Biochemist: The target is a bacterial MqsA-type zinc finger domain-containing protein: MKYIDEKCAVCGGQMIEKKVEKLLRGGKNMASVNVTAEVCLHCGERFYSPQIIERFEEIELELEREKTQNFQMVGHAFQIAF

The starting antibody Fv, numbered sequentially along each chain, is: VH: QVQLQESGPGLVKPSETLSLTCTVSGGSISRSVSALGWIRQPPGKGLEWIGSIYYSGRTYYNPSLKSRVTISVDTSKNQFSLKMNSMTAADTAVYYCARMKPSDRVRGNGKLTWFVAYWGQGTLVTVSS VL: QSALTQPPSVSGAPGQRVAISCTGSSANIGAGHSVHWYQQLPRTAPKLLIYGNNRRASGVPDRFSGSQSGTSASLVITGLQPEDEADYFCQSQDSGLRVLVFGTGTKVTVL

Modelled complex:
Amino acid sequence: MKYIDEKCAVCGGQMIEKKVEKLLRGGKNMASVNVTAEVCLHCGERFYSPQIIERFEEIELELEREKTQNFQMVGHAFQIAF
Amino acid sequence: QVQLQESGPGLVKPSETLSLTCTVSGGSISRSVSALGWIRQPPGKGLEWIGSIYYSGRTYYNPSLKSRVTISVDTSKNQFSLKMNSMTAADTAVYYCARMKPSDRVRGNGKLTWFVAYWGQGTLVTVSS
Amino acid sequence: QSALTQPPSVSGAPGQRVAISCTGSSANIGAGHSVHWYQQLPRTAPKLLIYGNNRRASGVPDRFSGSQSGTSASLVITGLQPEDEADYFCQSQDSGLRVLVFGTGTKVTVL
Repeated sequence: MKYIDEKCAVCGGQMIEKKVEKLLRGGKNMASVNVTAEVCLHCGERFYSPQIIERFEEIELELEREKTQNFQMVGHAFQIAF
Repeated sequence: QVQLQESGPGLVKPSETLSLTCTVSGGSISRSVSALGWIRQPPGKGLEWIGSIYYSGRTYYNPSLKSRVTISVDTSKNQFSLKMNSMTAADTAVYYCARMKPSDRVRGNGKLTWFVAYWGQGTLVTVSS
Repeated sequence: QSALTQPPSVSGAPGQRVAISCTGSSANIGAGHSVHWYQQLPRTAPKLLIYGNNRRASGVPDRFSGSQSGTSASLVITGLQPEDEADYFCQSQDSGLRVLVFGTGTKVTVL
């Protein structure tokens, strides 16, 4: 467990570095990525590096433009009527 | 505790260039899971985002100001700066430096949305001949 | 780039409820971007109040709450106190331009 000296910007809680799953959406598509983030132990807020955020933005555009041929299919998502 | 402080001239002549520096203390500028930016507020008016710089050096600017704005970072001094060319009376405002962080919603709508986590005290810049 | 629209002012007596609207568009709030709120006390820098639509920043009383629906958001203050007299700004992000968009600002007056 890697503690971060800077406290949480929103609640003042202790921060740690850990791997998290981030879900990204673009148009009708969704992708899951595992990335390293700083996570607040108190409120759960996540902060990402600028490099990772830039990659998220690229993926969101690729998903929106349906440029997903190099992404690994991992399953299906369903819309359920209530 | 992270603190930001603006420095620079309070008076700028029309057509000249504004140069402001923001010094960050209580935390390293280079350990950034954040962006650095500038926001201004004309007297008695609202807030206008000027631009941001990621730790990587990539910048994003308000399209209405982009042609005359440059933001840069000096990690060795724990500082970042604003340069704005061709100042006019309309540019008179309080200028804030800012440290911004992306709000993450874990639920599935997925969009990160930057917020200003730390504000500087603000510095009034008056454009007057 | 367009600002988020807020009423210029709202007022209430101590103890009352006031609400501040923040109207955006499909390019920002409607595209799935969250809404943040800042409180600016007289002659001070703004301070984060609500983030992620409805989460209170540290030290913010629970009489402040936020919500979002469609292309709009709302900040509600219940149990209005004299110290709540301030300017309030909403803020989101433009999806297509990757730029921060502030609301026009609302002055809250406590009568």

Structural biologist: Every structure and outcome here is a computed prediction rather than a measurement.

Biochemist: The first mutant has N to E at heavy-chain position 109 and R to H at light-chain position 55. N109 grazes target R25, and R55 has no stable contact.

Structural biologist: The modelled interface rates about the same, so the parent sequence stays. The mutant's pose is too uncertain to interpret.

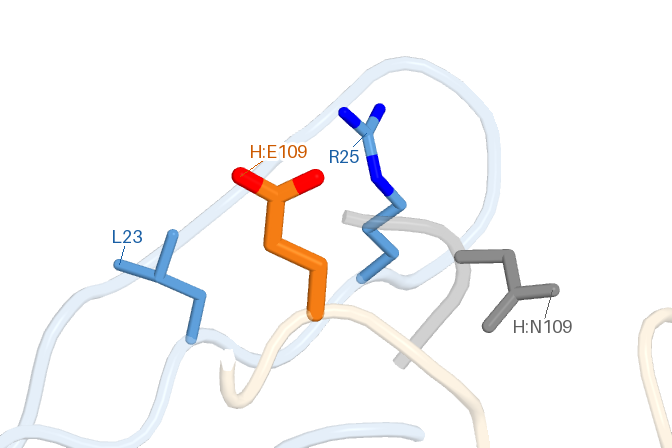
Heavy-chain N to E at position 109, overlaid on the parent's pose near target L23 and R25, with the old side chain gray, the new orange and the target blue. These views use one predicted model apiece and draw its polar contacts as dashes; the text goes by what most predictions agree on, which may be fewer bonds.

Biochemist: What about R to K at heavy-chain position 31, in CDR-H1? The arginine forms a salt bridge with target E38.

Structural biologist: The computed result is essentially neutral, and the parent stays. Lysine only brushes E38, so that bridge may contribute little here.

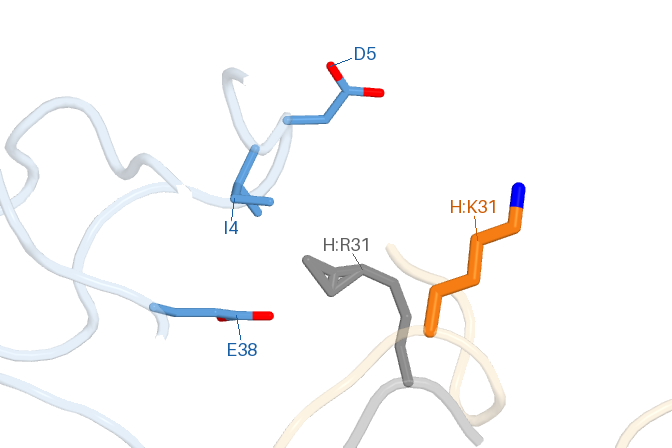
Heavy-chain R to K at position 31, with target I4, D5 and E38.

Biochemist: And P to Y at heavy-chain position 102, where CDR-H3 rests against target I53?

Structural biologist: The modelled interface improves, making this the parent sequence. Tyrosine keeps the I53 contact, while heavy-chain D104 gains a backbone hydrogen bond with target R46 and light-chain Y51 bonds to target E45. Removing proline's constraint may help the loop lie along the target's strand.

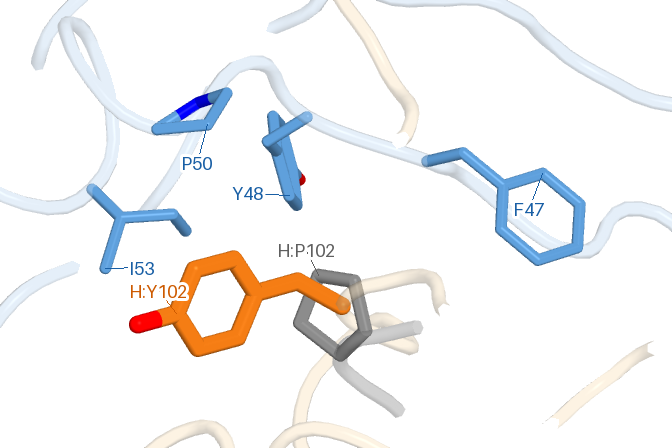
Heavy-chain P to Y at position 102, with target F47, Y48, P50 and I53.

Biochemist: Heavy-chain V33 sits against target E38, F47 and Y48. What does V to I do?

Structural biologist: It is computed to be unfavorable and is dropped. Isoleucine adds target S49 to those contacts, but heavy-chain D104 loses a backbone hydrogen bond to target E45. Crowding is possible, though the contacts don't establish it.

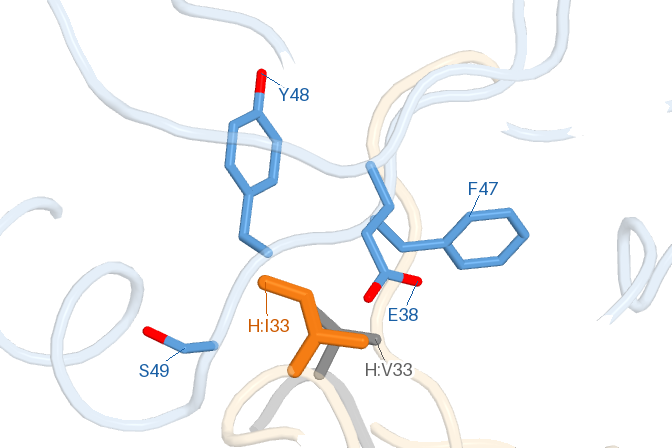
Heavy-chain V to I at position 33, with target E38, F47, Y48 and S49.

Biochemist: Take heavy-chain G to R at position 26 with D to Y at 104. G26 skims target E6; D104 bridges to target K22 and R46 and hydrogen-bonds with E45, R46 and Y48.

Structural biologist: The modelled interface deteriorates, so neither stays. R26 finds no stable partner. Y104 lies against target K22, Y48 and I53 and bonds to E60, probably a poor exchange for aspartate's charged network.

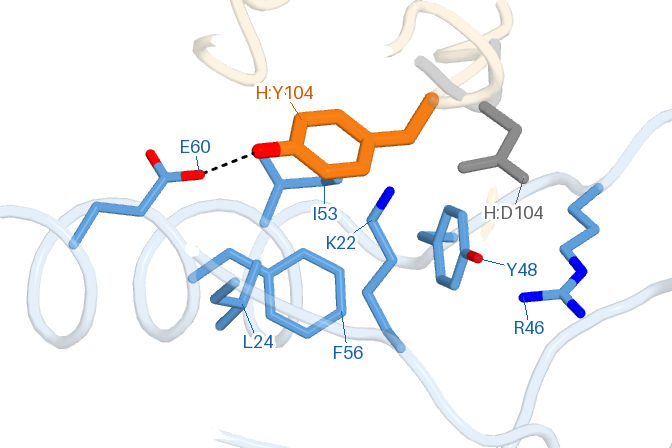
Heavy-chain D to Y at position 104, with target residues including K22, R46, Y48 and E60.

Biochemist: How about heavy-chain R to Y at position 31 with N to K at 109? In this parent, R31 bridges to target E6 and E38, and N109 holds nothing steadily.

Structural biologist: The pair is computed to be unfavorable and is discarded. Y31 touches target I4 and E6 and hydrogen-bonds to E38, while K109 stays unengaged. This acidic patch may prefer a positive charge, though either substitution could be responsible.

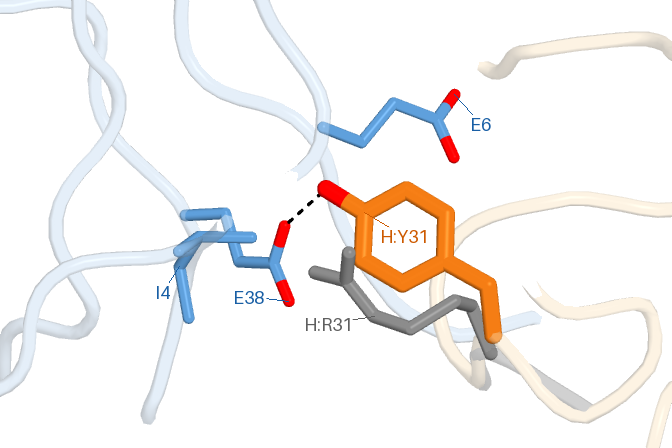
Heavy-chain R to Y at position 31, with target I4, E6 and E38.

Biochemist: Next come heavy-chain Y to D at position 54 and K to H at 101. Y54 touches target P50; K101 bridges to target E6 and contacts A9 and F47.

Structural biologist: Together they improve the modelled interface and enter the parent sequence. D54 still touches P50, H101 keeps F47 but loses the bridge, and light-chain R55 now pairs with target E45. That pairing may help, but neither substitution can be credited alone.

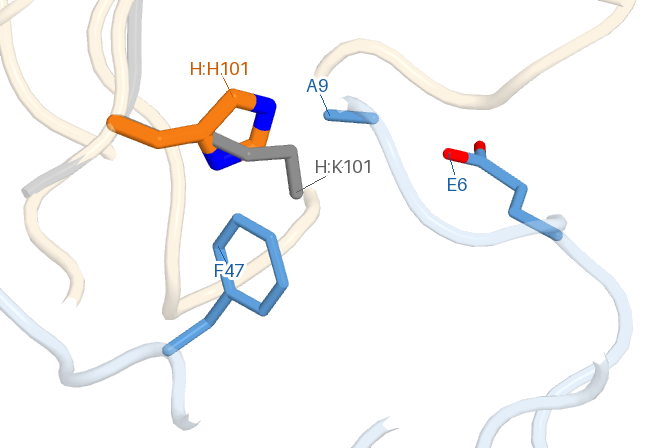
Heavy-chain K to H at position 101, with target E6, A9 and F47.

Biochemist: What of heavy-chain Y to A at position 55 with V to E at 106? Y55 has no lasting contact, and V106 grazes target R46.

Structural biologist: This mutant is computed to be favorable, and both carry forward. A55 remains unengaged, while E106 settles against R46. Opposite charges plausibly help, although no salt bridge appears and the alanine may also contribute.

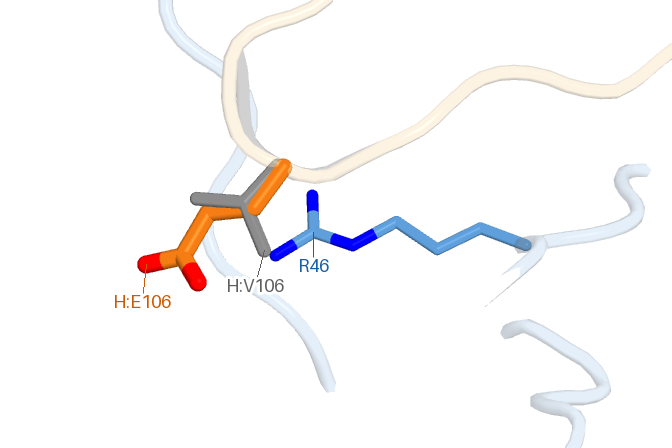
Heavy-chain V to E at position 106, with target R46.

Biochemist: Consider S to Y at heavy-chain position 56 and R to I at light-chain position 98. S56 hydrogen-bonds to target Q51; R98 bridges to target E54 and E57.

Structural biologist: The modelled interface deteriorates, leaving the parent in place. Y56 merely leans on Q51, and I98 loses contact. This polar face of the helix probably needs polar partners.

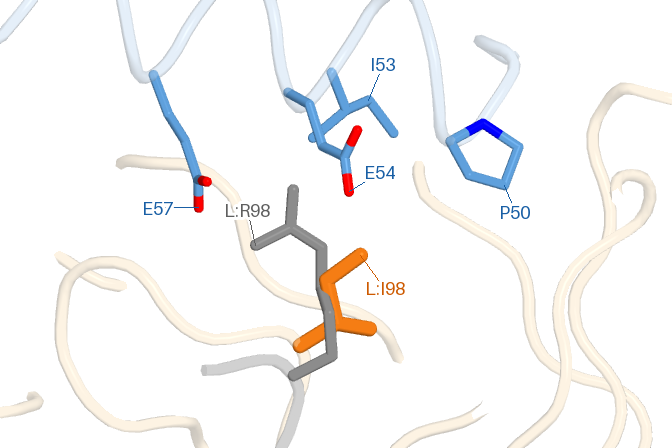
Light-chain R to I at position 98, with target P50, I53, E54 and E57.

Biochemist: Now heavy-chain D to E at position 104 with R to S at 105. D104 holds target K22, R46 and Y48. R105 bonds to the target's C43 backbone, lies along G44 and bridges to E45.

Structural biologist: They are computed to be unfavorable, and both are dropped. E104 preserves aspartate's interactions, whereas S105 hardly reaches G44 and E45. Losing arginine seems the likelier cause.

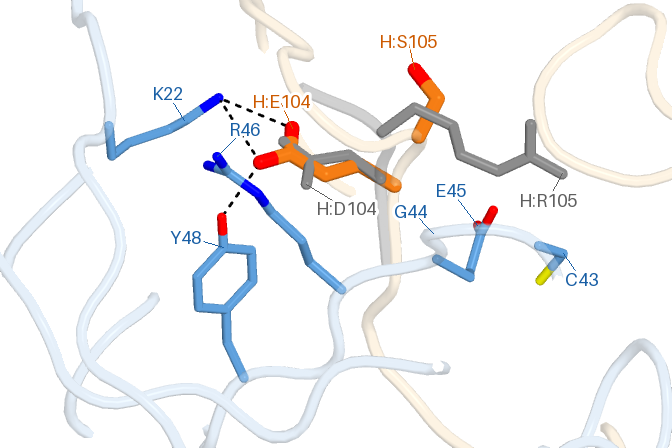
Heavy-chain D to E at position 104 and R to S at 105, with target K22, C43, G44, E45, R46 and Y48.

Biochemist: And heavy-chain Y to W at position 60 with R to L at 105? Y60 brushes target P50, Q51 and E54, and R105 grips C43 through E45.

Structural biologist: The modelled interface deteriorates sharply, so the parent stays. W60 only skims E54. L105 touches E45 but cannot pair with its charge, and heavy-chain Y102 loses a backbone bond with target Y48, suggesting a wider disturbance.

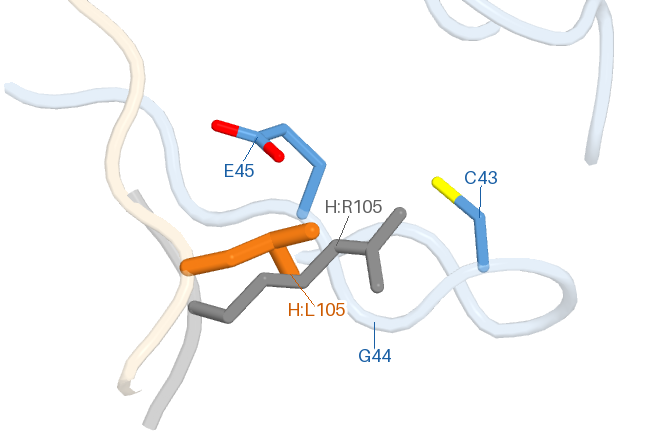
Heavy-chain R to L at position 105, with target C43, G44 and E45.

Biochemist: What about heavy-chain R to F at position 105, that same arginine, with F to N at 115, which contacts target V10?

Structural biologist: The combination is computed to be unfavorable and is not kept. F105 touches only target G44, and N115 lets go of V10. Both the lost charge pairing and the lost hydrophobic contact could matter.

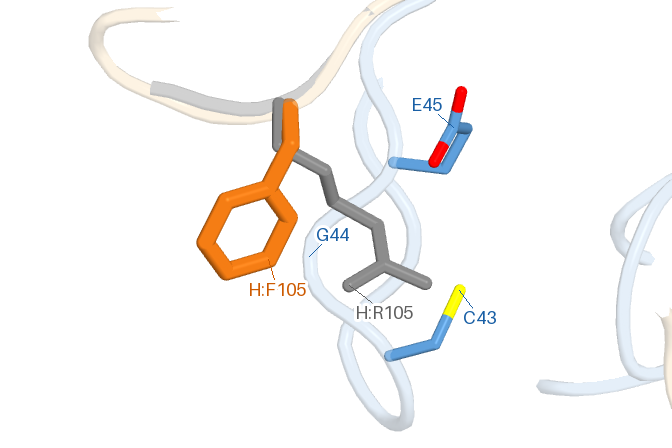
Heavy-chain R to F at position 105, with target C43, G44 and E45.

Biochemist: Then heavy-chain S to R at position 103 with F to T at 115? S103 hydrogen-bonds to target E45 and touches F47, while F115 covers V10.

Structural biologist: The modelled interface deteriorates, and the parent stands. R103 bridges to E45 and reaches V10, but T115 disengages and light-chain S58 loses its backbone bond with V10. The new bridge apparently cannot compensate.

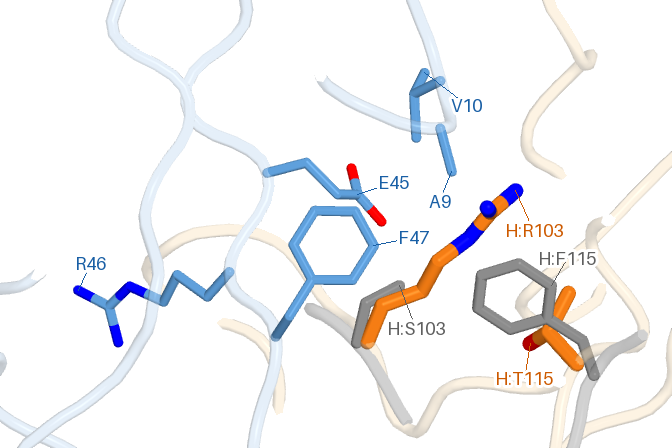
Heavy-chain S to R at position 103 and F to T at 115, with target A9, V10, E45, R46 and F47.

Biochemist: Take heavy-chain R to K at position 99 and R to Y at 105. These arginines bridge to target E6 and E45, respectively.

Structural biologist: That is computed to be strongly unfavorable, so neither is retained. K99 keeps its bridge, but Y105 manages only a backbone hydrogen bond to E45, and heavy-chain Y102 again loses its bond with target Y48. Position 105 is the likelier cause, although it never changes alone.

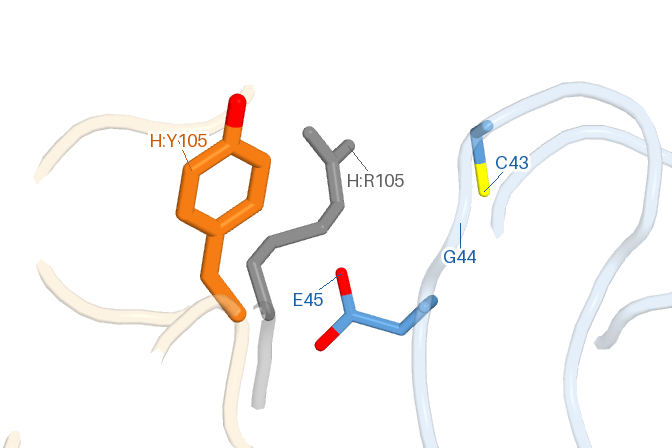
Heavy-chain R to Y at position 105, with target C43, G44 and E45.

Biochemist: What about Y to H at heavy-chain position 118 with Y to F at light-chain framework position 51? Y118 touches target A9; Y51 contacts target V10 and hydrogen-bonds to E45.

Structural biologist: The modelled interface improves, and both are kept. H118 retains A9, and F51 still meets V10 and E45 without the hydrogen bond. Light-chain R55 now also rests against E45, perhaps making the hydroxyl dispensable, but the contacts don't clearly explain the gain.

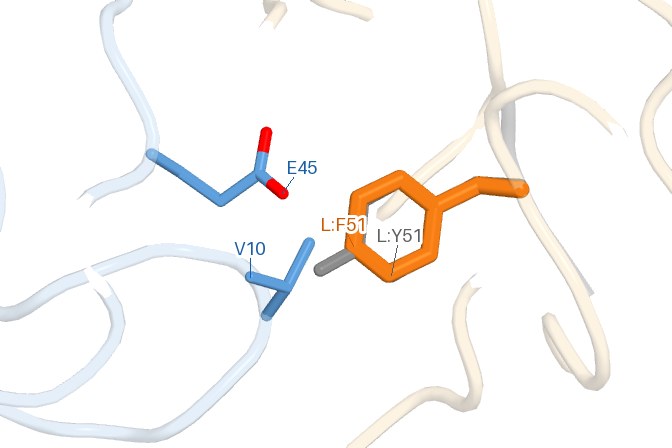
Light-chain Y to F at position 51, with target V10 and E45.

Biochemist: Which design is best overall?

Structural biologist: That last mutant, whose confidently modelled interface is far better than the starting one: VH: QVQLQESGPGLVKPSETLSLTCTVSGGSISRSVSALGWIRQPPGKGLEWIGSIDASGRTYYNPSLKSRVTISVDTSKNQFSLKMNSMTAADTAVYYCARMHYSDRERGNGKLTWFVAHWGQGTLVTVSS VL: QSALTQPPSVSGAPGQRVAISCTGSSANIGAGHSVHWYQQLPRTAPKLLIFGNNRRASGVPDRFSGSQSGTSASLVITGLQPEDEADYFCQSQDSGLRVLVFGTGTKVTVL

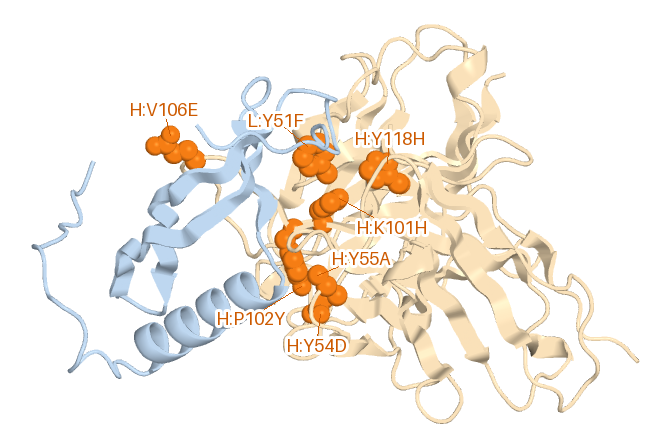
The final complex, with the target pale blue, the antibody pale orange and substituted side chains as orange spheres.

Biochemist: So what does this target want from a binder?

Structural biologist: The predictions favor a CDR-H3 lying along the target's G44 to Y48 strand. In the heavy chain, that means tyrosine at 102 against target P50 and I53, acidic residues at 104 and 106 facing target K22 and R46, and arginine at 105 for target C43 and E45. Valine at 33 suits target F47 and Y48, and phenylalanine at 115 suits V10.

Around this core, they favor positive partners for the target's glutamates: heavy-chain R31 and R99 for E6, R31 also for E38, light-chain R55 for E45, and light-chain R98 for E54 and E57. They argue against trading charge pairs for uncharged bulk, enlarging heavy-chain 33, or making heavy-chain 115 small and polar, though most of that evidence comes from paired substitutions.